Mutating a nanobody against a UPF0102 protein

The target, UPF0102 protein SAMN00808754_1232: MNCGRRQKGWQGEEVAATFLKEQGYHLRERNFRCPLGEIDIVAEEGGEIVFIEVRTRSSSAFGLPQESIDFRKQNRLRRLASFYLKQRKLHGQPCRFDVVAVLLNGQGRVARIELIRGAF

The starting nanobody and first baseline, numbered sequentially: QVQLQESGGGLVQPGGSLRLSCAASGRTEGLYGYSWFRQAPGKEREFVATARWNKGNTFYADSVQGRFTVSRDNAKNTVYLQMNSLKPEDTAVYYCAIFIKRAQYEAEIYWGQGTQVTVSS

Co-folded model of the target and the binder:
């Protein structure tokens, strides 16, 4: 079973966006794409530009202690963030990377959300 | 736990209106937002509308903008979808989803069982 890892559906991203707004984030953009890849959500919070990765977890993964993004993915996200900041004339702005973990239930519906600020 | 009871679906002619309701009961402390989704036969579930509970910051899918309106009744913990100018393309099972914050950085999402809306002459 390999399809569950790539279920970053629009459902997860919409639920994440609503939760982030409730957390006081101001959403700037969603699904920013460039030749280096894609950023799920870009927002502002606490005086910082926040780059947000939405990650999907299945119910079969409950109890796993670590939901970290591997080092290669982190570096790609840092390069994407730099590109975004230059493209939007925001270079020099403080920024950080957050993760929103989305847990799906056995029916493939979003059941829980967790925000991890400053994930890397 | 939270239970959702959806109602208000049915058969309606093109151009008609329906109002869907979704009543939340149980442990609803921390309710901060809600959404409506729909699923037509043979299609993936699609977003319809979402709103924050307190300020009504609403957002609609392009396909329903200007025709559908969300609202809620705080005293009844009930959310609504007012659907006007209905089209055959709106035929689907409609689902409400309720967003509940349980901790500072964690939330739970509860789903209704769905209610059928059919737009046909």
């Amino acid at each position: 079973m390999n399809c569950g890892r790539r279920q970053k559906g629009w459902q997860g991203e919409e639920v994440a966006a609503t939760f982030l707004k409730e957390q006081g984030y101001h959403l700037r953009e969603r699904n920013f794409r460039c030749p280096l890849g894609e950023i799920d959500i870009v927002a502002e919070e606490g005086g910082e530009i926040v780059f947000i990765e939405v990650r999907t977890r299945s119910s079969s993964a409950f109890g796993l202690p670590q939901e970290s993004i591997d080092f290669r993915k982190q570096n790609r996200l840092r390069r994407l963030a730099s590109f975004y900041l230059k493209q939007r004339k925001l270079h020099g702005q403080p920024c950080r990377f957050d993760v929103v973990a989305v847990l799906l239930n056995g029916q493939g519906r979003v059941a829980r959300i967790e925000l991890i600020r400053g994930a890397f | 736990q939270v239970q959702l009871q959806e109602s208000g679906g049915g058969l309606v002619q093109p151009g008609g209106s329906l109002r869907l309701s979704c009543a939340a009961s149980g442990r609803t402390e921390g309710l901060y937002g809600y959404s409506w989704f729909r699923q037509a036969p043979g299609k993936e579930r699609e977003f319809v509308a979402t709103a924050r509970w307190n300020k009504g910051n609403t957002f609609y899918a392009d396909s329903v903008q200007g025709r559908f309106t969300v609202s809620r009744d705080n005293a009844k913990n009930t959310v609504y979808l007012q659907m006007n100018s209905l089209k055959p393309e709106d035929t689907a099972v409609y689902y409400c989803a309720i967003f509940i914050k349980r901790a500072q950085y964690e939330a739970e999402i509860y789903w209704g069982q769905g209610t059928q809306v059919t737009v046909s002459s």

All structures and effects here come from computational prediction, not from experiment.

Is E106D/I109F a gain or a loss for predicted binding? Seemingly a large loss. In the baseline's CDR3, Glu106 lies against the like-charged target Glu114, while Ile109 touches target Val15 and the stretch from Val110 to Ile113, making a backbone hydrogen bond to Ala111. The mutant has no reliable placement on the target. A phenyl ring may crowd that strand, but either mutation could be responsible.

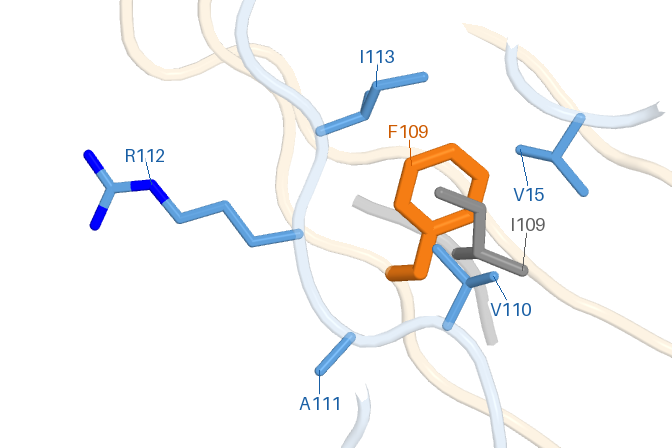
I109F beside target Val15 and Val110 to Ile113, with the old side chain gray, the new one orange and the target blue. The close-ups each come from a single predicted structure, whose polar contacts are dashed; the text goes by what most predictions agree on, which may be fewer bonds.

Does F99H/E106D leave the predicted affinity intact? No, it drops sharply. The baseline's Phe99, in CDR3, rests on Val15 and Thr18 of a target helix, and the mutant cannot be positioned with confidence. Histidine's greater polarity may suit that surface poorly, although the shorter acid at 106 could also matter.

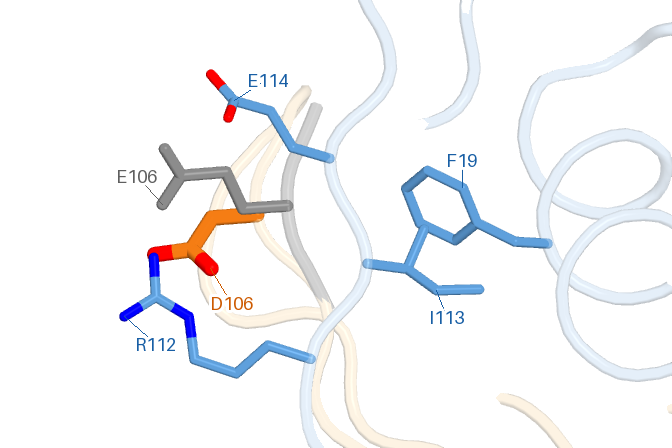
E106D, overlaid on the baseline pose, near target Phe19, Arg112, Ile113 and Glu114.

Does A107D/I109M hurt predicted binding? Yes, badly. The binder's Ala107 touches target Phe19 and forms a backbone hydrogen bond with target Ile113. The pair puts a charge in this nonpolar spot and a flexible chain in place of the branched Ile109, and no dependable pose emerges.

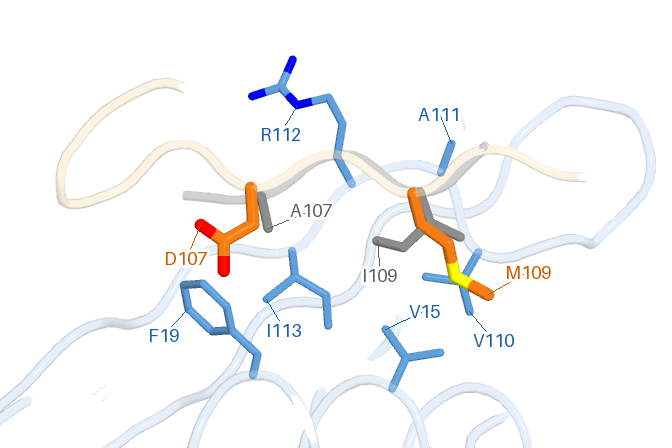
A107D/I109M, overlaid on the baseline pose, with target Val15, Phe19 and Val110 to Ile113.

Does Y105L/A107V tend to improve or spoil modelled binding? It spoils it severely. The binder's Tyr105 lies on target Leu115 and Arg117, and its backbone pairs with Leu115, continuing the strand pairing at 107 and 109. With the mutant's pose uncertain, one can only infer that losing the ring or enlarging Ala107 disturbs this arrangement.

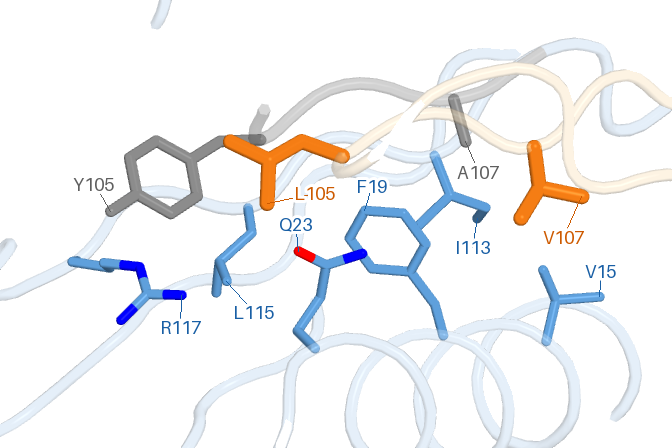
Y105L/A107V with target Phe19, Ile113, Leu115 and Arg117.

Would K101R/Q104E be expected to make this binder worse or better? Much worse, with no trustworthy pose. In the baseline's CDR3, Lys101 only grazes target Phe19 and Gln23, and Gln104 has a backbone-mediated hydrogen bond to Gln23. These sparse contacts do not explain so large an effect.

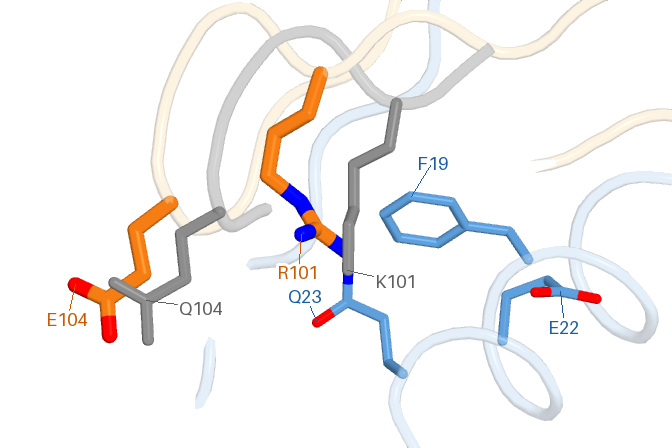
K101R/Q104E near target Phe19, Glu22 and Gln23.

Does F99I/Q104N improve the modelled fit at the interface? No, predicted binding worsens greatly, and the mutant finds no convincing position. Isoleucine keeps binder position 99 nonpolar but lacks the flat ring that covered target Val15 and Thr18. Shape may matter there, though shortening the binder's Gln104 confounds the comparison.

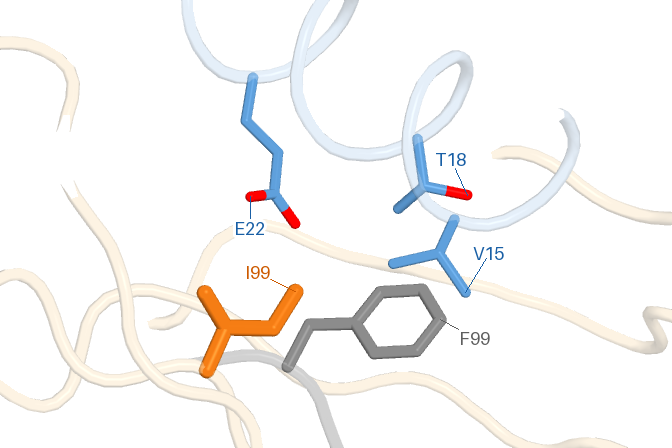
F99I beside target Val15, Thr18 and Glu22.

Does Y32P/E108I come out as a predicted gain or loss? Seemingly a heavy loss, leaving the pose unresolved. The baseline's Tyr32, in CDR1, covers target Thr18, Phe19 and Glu22, whereas its Glu108 hardly reaches target Ala111 and Arg112. Proline removes the ring and constrains the loop, a plausible cost that cannot be separated from the change at 108.

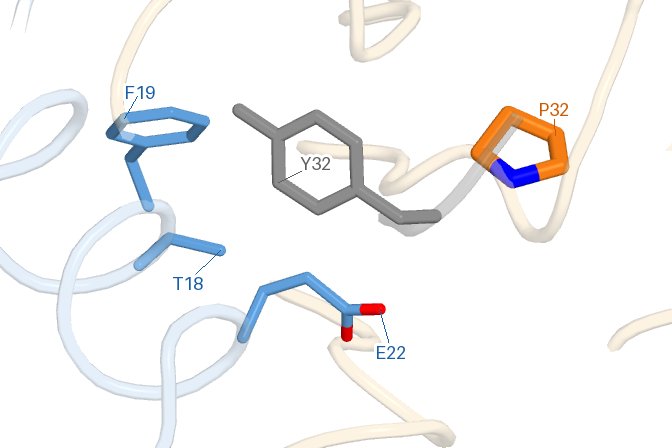
Y32P, overlaid on the baseline pose, with target Thr18, Phe19 and Glu22.

Does A107D alone preserve the computed affinity? No, it falls steeply, so this mutation suffices to lose a credible pose. Alanine fits against target Phe19 while its backbone binds target Ile113. Aspartate would probably have to shed water there with no opposite charge to compensate.

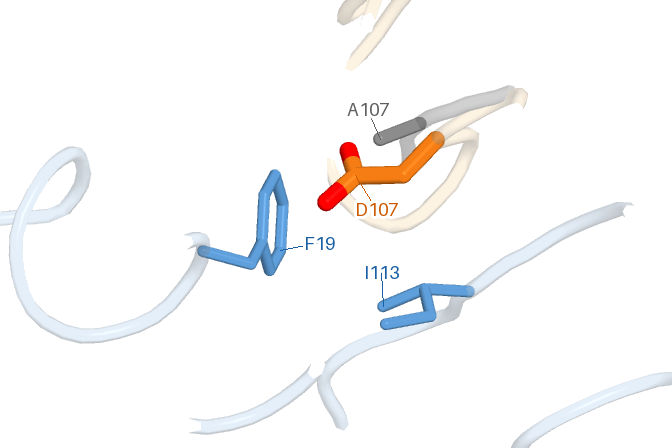
A107D, overlaid on the baseline pose, between target Phe19 and Ile113.

Does Y32F/F99R harm binding in the model? Yes, greatly, and the binder's placement becomes uncertain. Position 32 loses only a hydroxyl, while position 99 brings a long, charged chain to the site by target Val15 and Thr18. The latter is the likelier culprit on chemical grounds, but neither is tested alone.

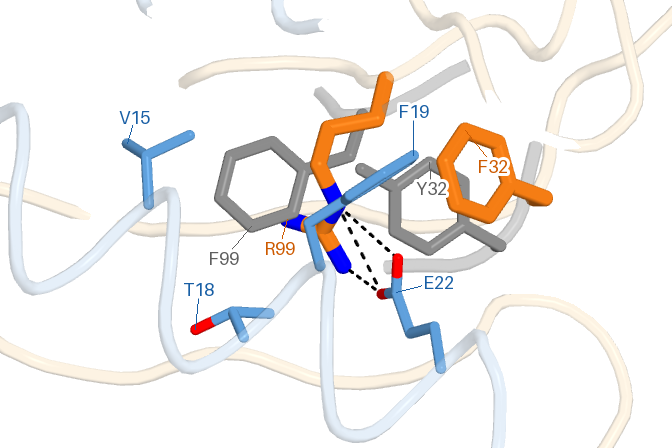
Y32F/F99R with target Val15, Thr18, Phe19 and Glu22.

Is Y32R/E108L predicted to improve or spoil binding? It improves it, and becomes the baseline. Arg32 keeps only target Phe19 from tyrosine's contacts, while Leu108 settles against target Arg112, which glutamate had merely brushed. Leucine may suit the hydrocarbon stem of that arginine, though the credit belongs to the pair. Elsewhere, the binder's Thr50 gains a hydrogen bond to target Glu22, and the binder's Arg52 loses its salt bridge to the same residue.

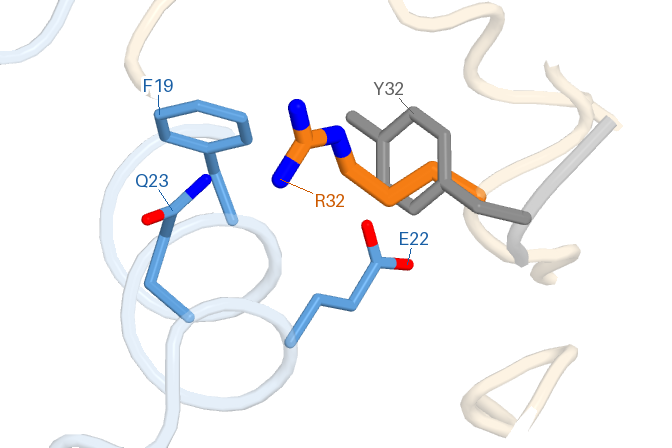
Y32R, with the earlier binder overlaid on the new pose, near target Phe19, Glu22 and Gln23.

Would L108I/I109L make predicted binding worse or better? Far worse. Ile108 scarcely touches target Arg112. Leu109 keeps the backbone bond to target Ala111 and reaches target Val15, but also lets go of Arg112, and the binder's Arg32 leaves target Phe19. Both mutations only move a branch point, which suggests that shape counts along this strand.

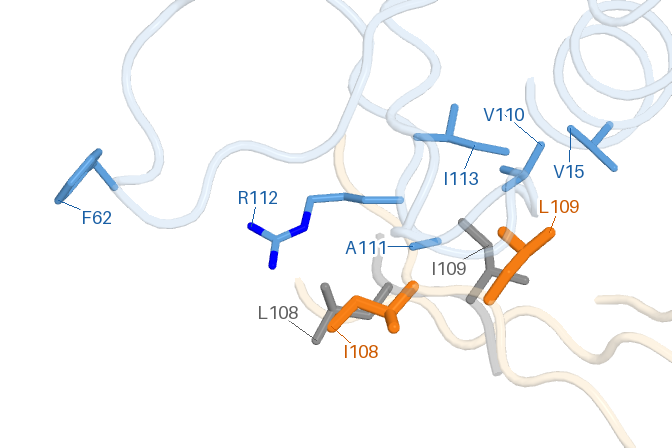
L108I/I109L with target Val15 and Val110 to Ile113.

Does G33S improve the interface in the model? Yes, predicted binding improves, and the mutation is carried forward. Serine in CDR1, like the glycine before it, only skims target Glu22, but the binder's neighboring Arg32 now forms a salt bridge with that glutamate as Thr50 loses its bond to it. Serine may act indirectly, by restricting the loop so that the arginine is better placed.

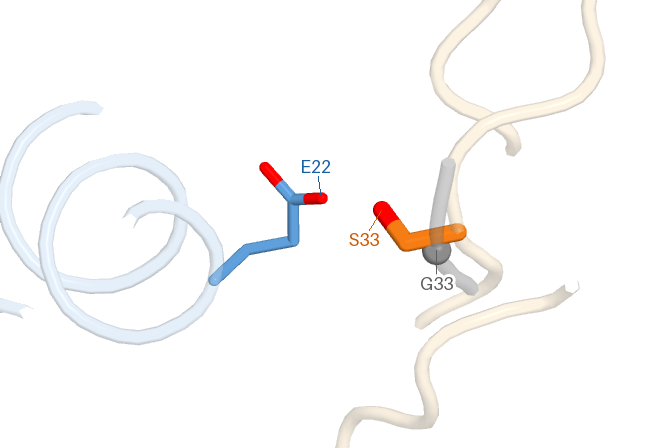
G33S beside target Glu22.

Is S35Q/L108Y a gain or a loss in computed affinity? Seemingly a large loss. In CDR1, Gln35 hydrogen-bonds to target Thr18 and the backbone of target Glu14, where serine made little contact, and Tyr108 still lies on target Arg112. However, the binder's Arg32 loses its salt bridge to target Glu22, which passes to Arg52, and framework Phe37 leaves target Val15. The larger side chains may shift the binder, offsetting the new hydrogen bonds.

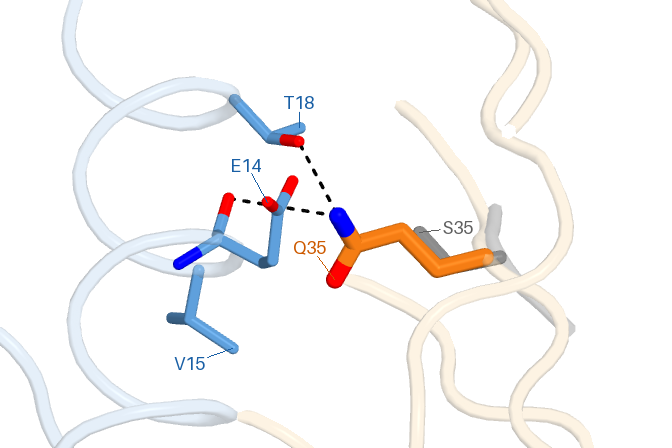
S35Q, with the earlier binder overlaid on the new pose, near target Glu14, Val15 and Thr18.

Does R102V/I109V leave the expected affinity unchanged? No, it increases, and this design becomes the baseline. The binder's Arg102 pressed against target Arg112, so valine there plausibly relieves charge repulsion. Val109 gives up target Arg112 and Ile113 but retains Val110, Ala111 and the backbone bond, while the binder's Phe99 now reaches Ile113. Either mutation could account for the gain.

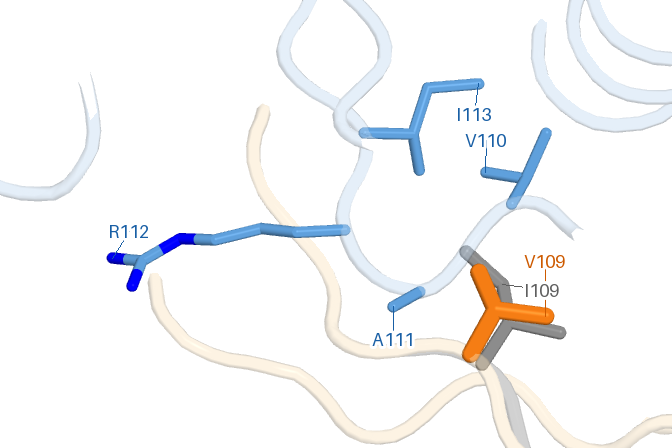
I109V with target Val110 to Ile113.

Does F99H alone hurt predicted binding? Yes, severely. Phe99 sits among target Val15, Phe19 and Ile113. Histidine keeps Phe19 but leaves the other two for target Thr18 and Glu22, hydrogen-bonding to the latter. That bond apparently cannot repay the lost nonpolar packing, consistent with the losses in every earlier design that replaced this phenylalanine.

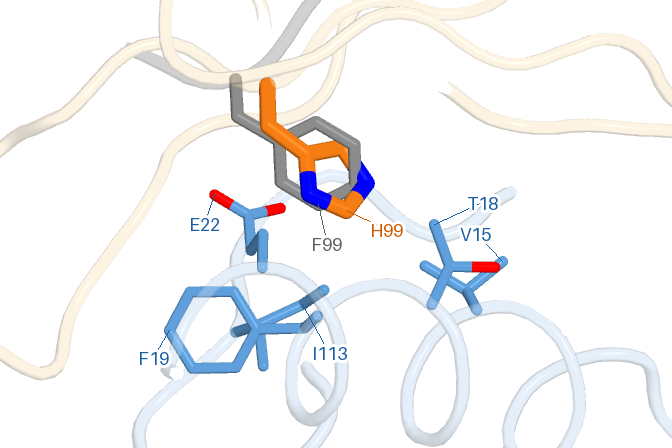
F99H with target Val15, Thr18, Phe19, Glu22 and Ile113.

The best design carries Y32R/G33S/R102V/E108L/I109V. It has a confidently modelled interface and is predicted to bind far better than the start.

Its sequence: QVQLQESGGGLVQPGGSLRLSCAASGRTEGLRSYSWFRQAPGKEREFVATARWNKGNTFYADSVQGRFTVSRDNAKNTVYLQMNSLKPEDTAVYYCAIFIKVAQYEALVYWGQGTQVTVSS

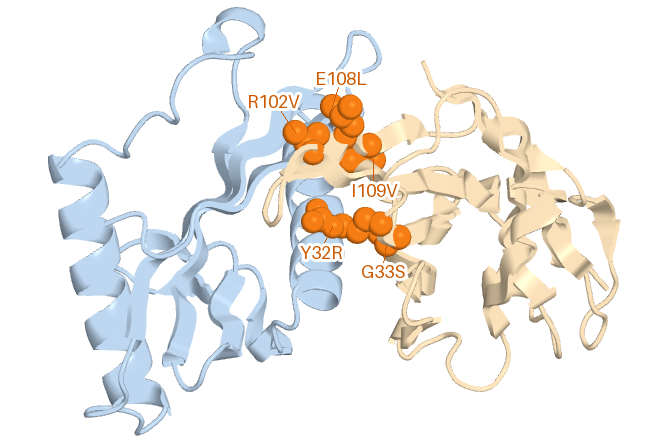
The whole final complex, with the target pale blue, the binder pale orange and the side chains that differ from the start as orange spheres.

The predictions favor a binder that pairs its CDR3 backbone with the target's strand while covering the adjacent helix. Binder Tyr105, Ala107 and Val109 bond to target Leu115, Ile113 and Ala111, respectively, and framework Phe37, Arg45, Phe47 and Trp111 add contacts along the helix. The clearest preferences, each from a single mutation, are phenylalanine over histidine at 99, alanine over aspartate at 107, and serine over glycine at 33.

Paired mutations point more tentatively to arginine at binder position 32 near target Phe19 and Glu22, leucine at 108 and an uncharged residue at 102 near target Arg112, and valine or isoleucine at 109. The predictions argue against polar or charged side chains in the patch formed by target Val15, Phe19 and Ile113, and against trading that packing for an extra hydrogen bond.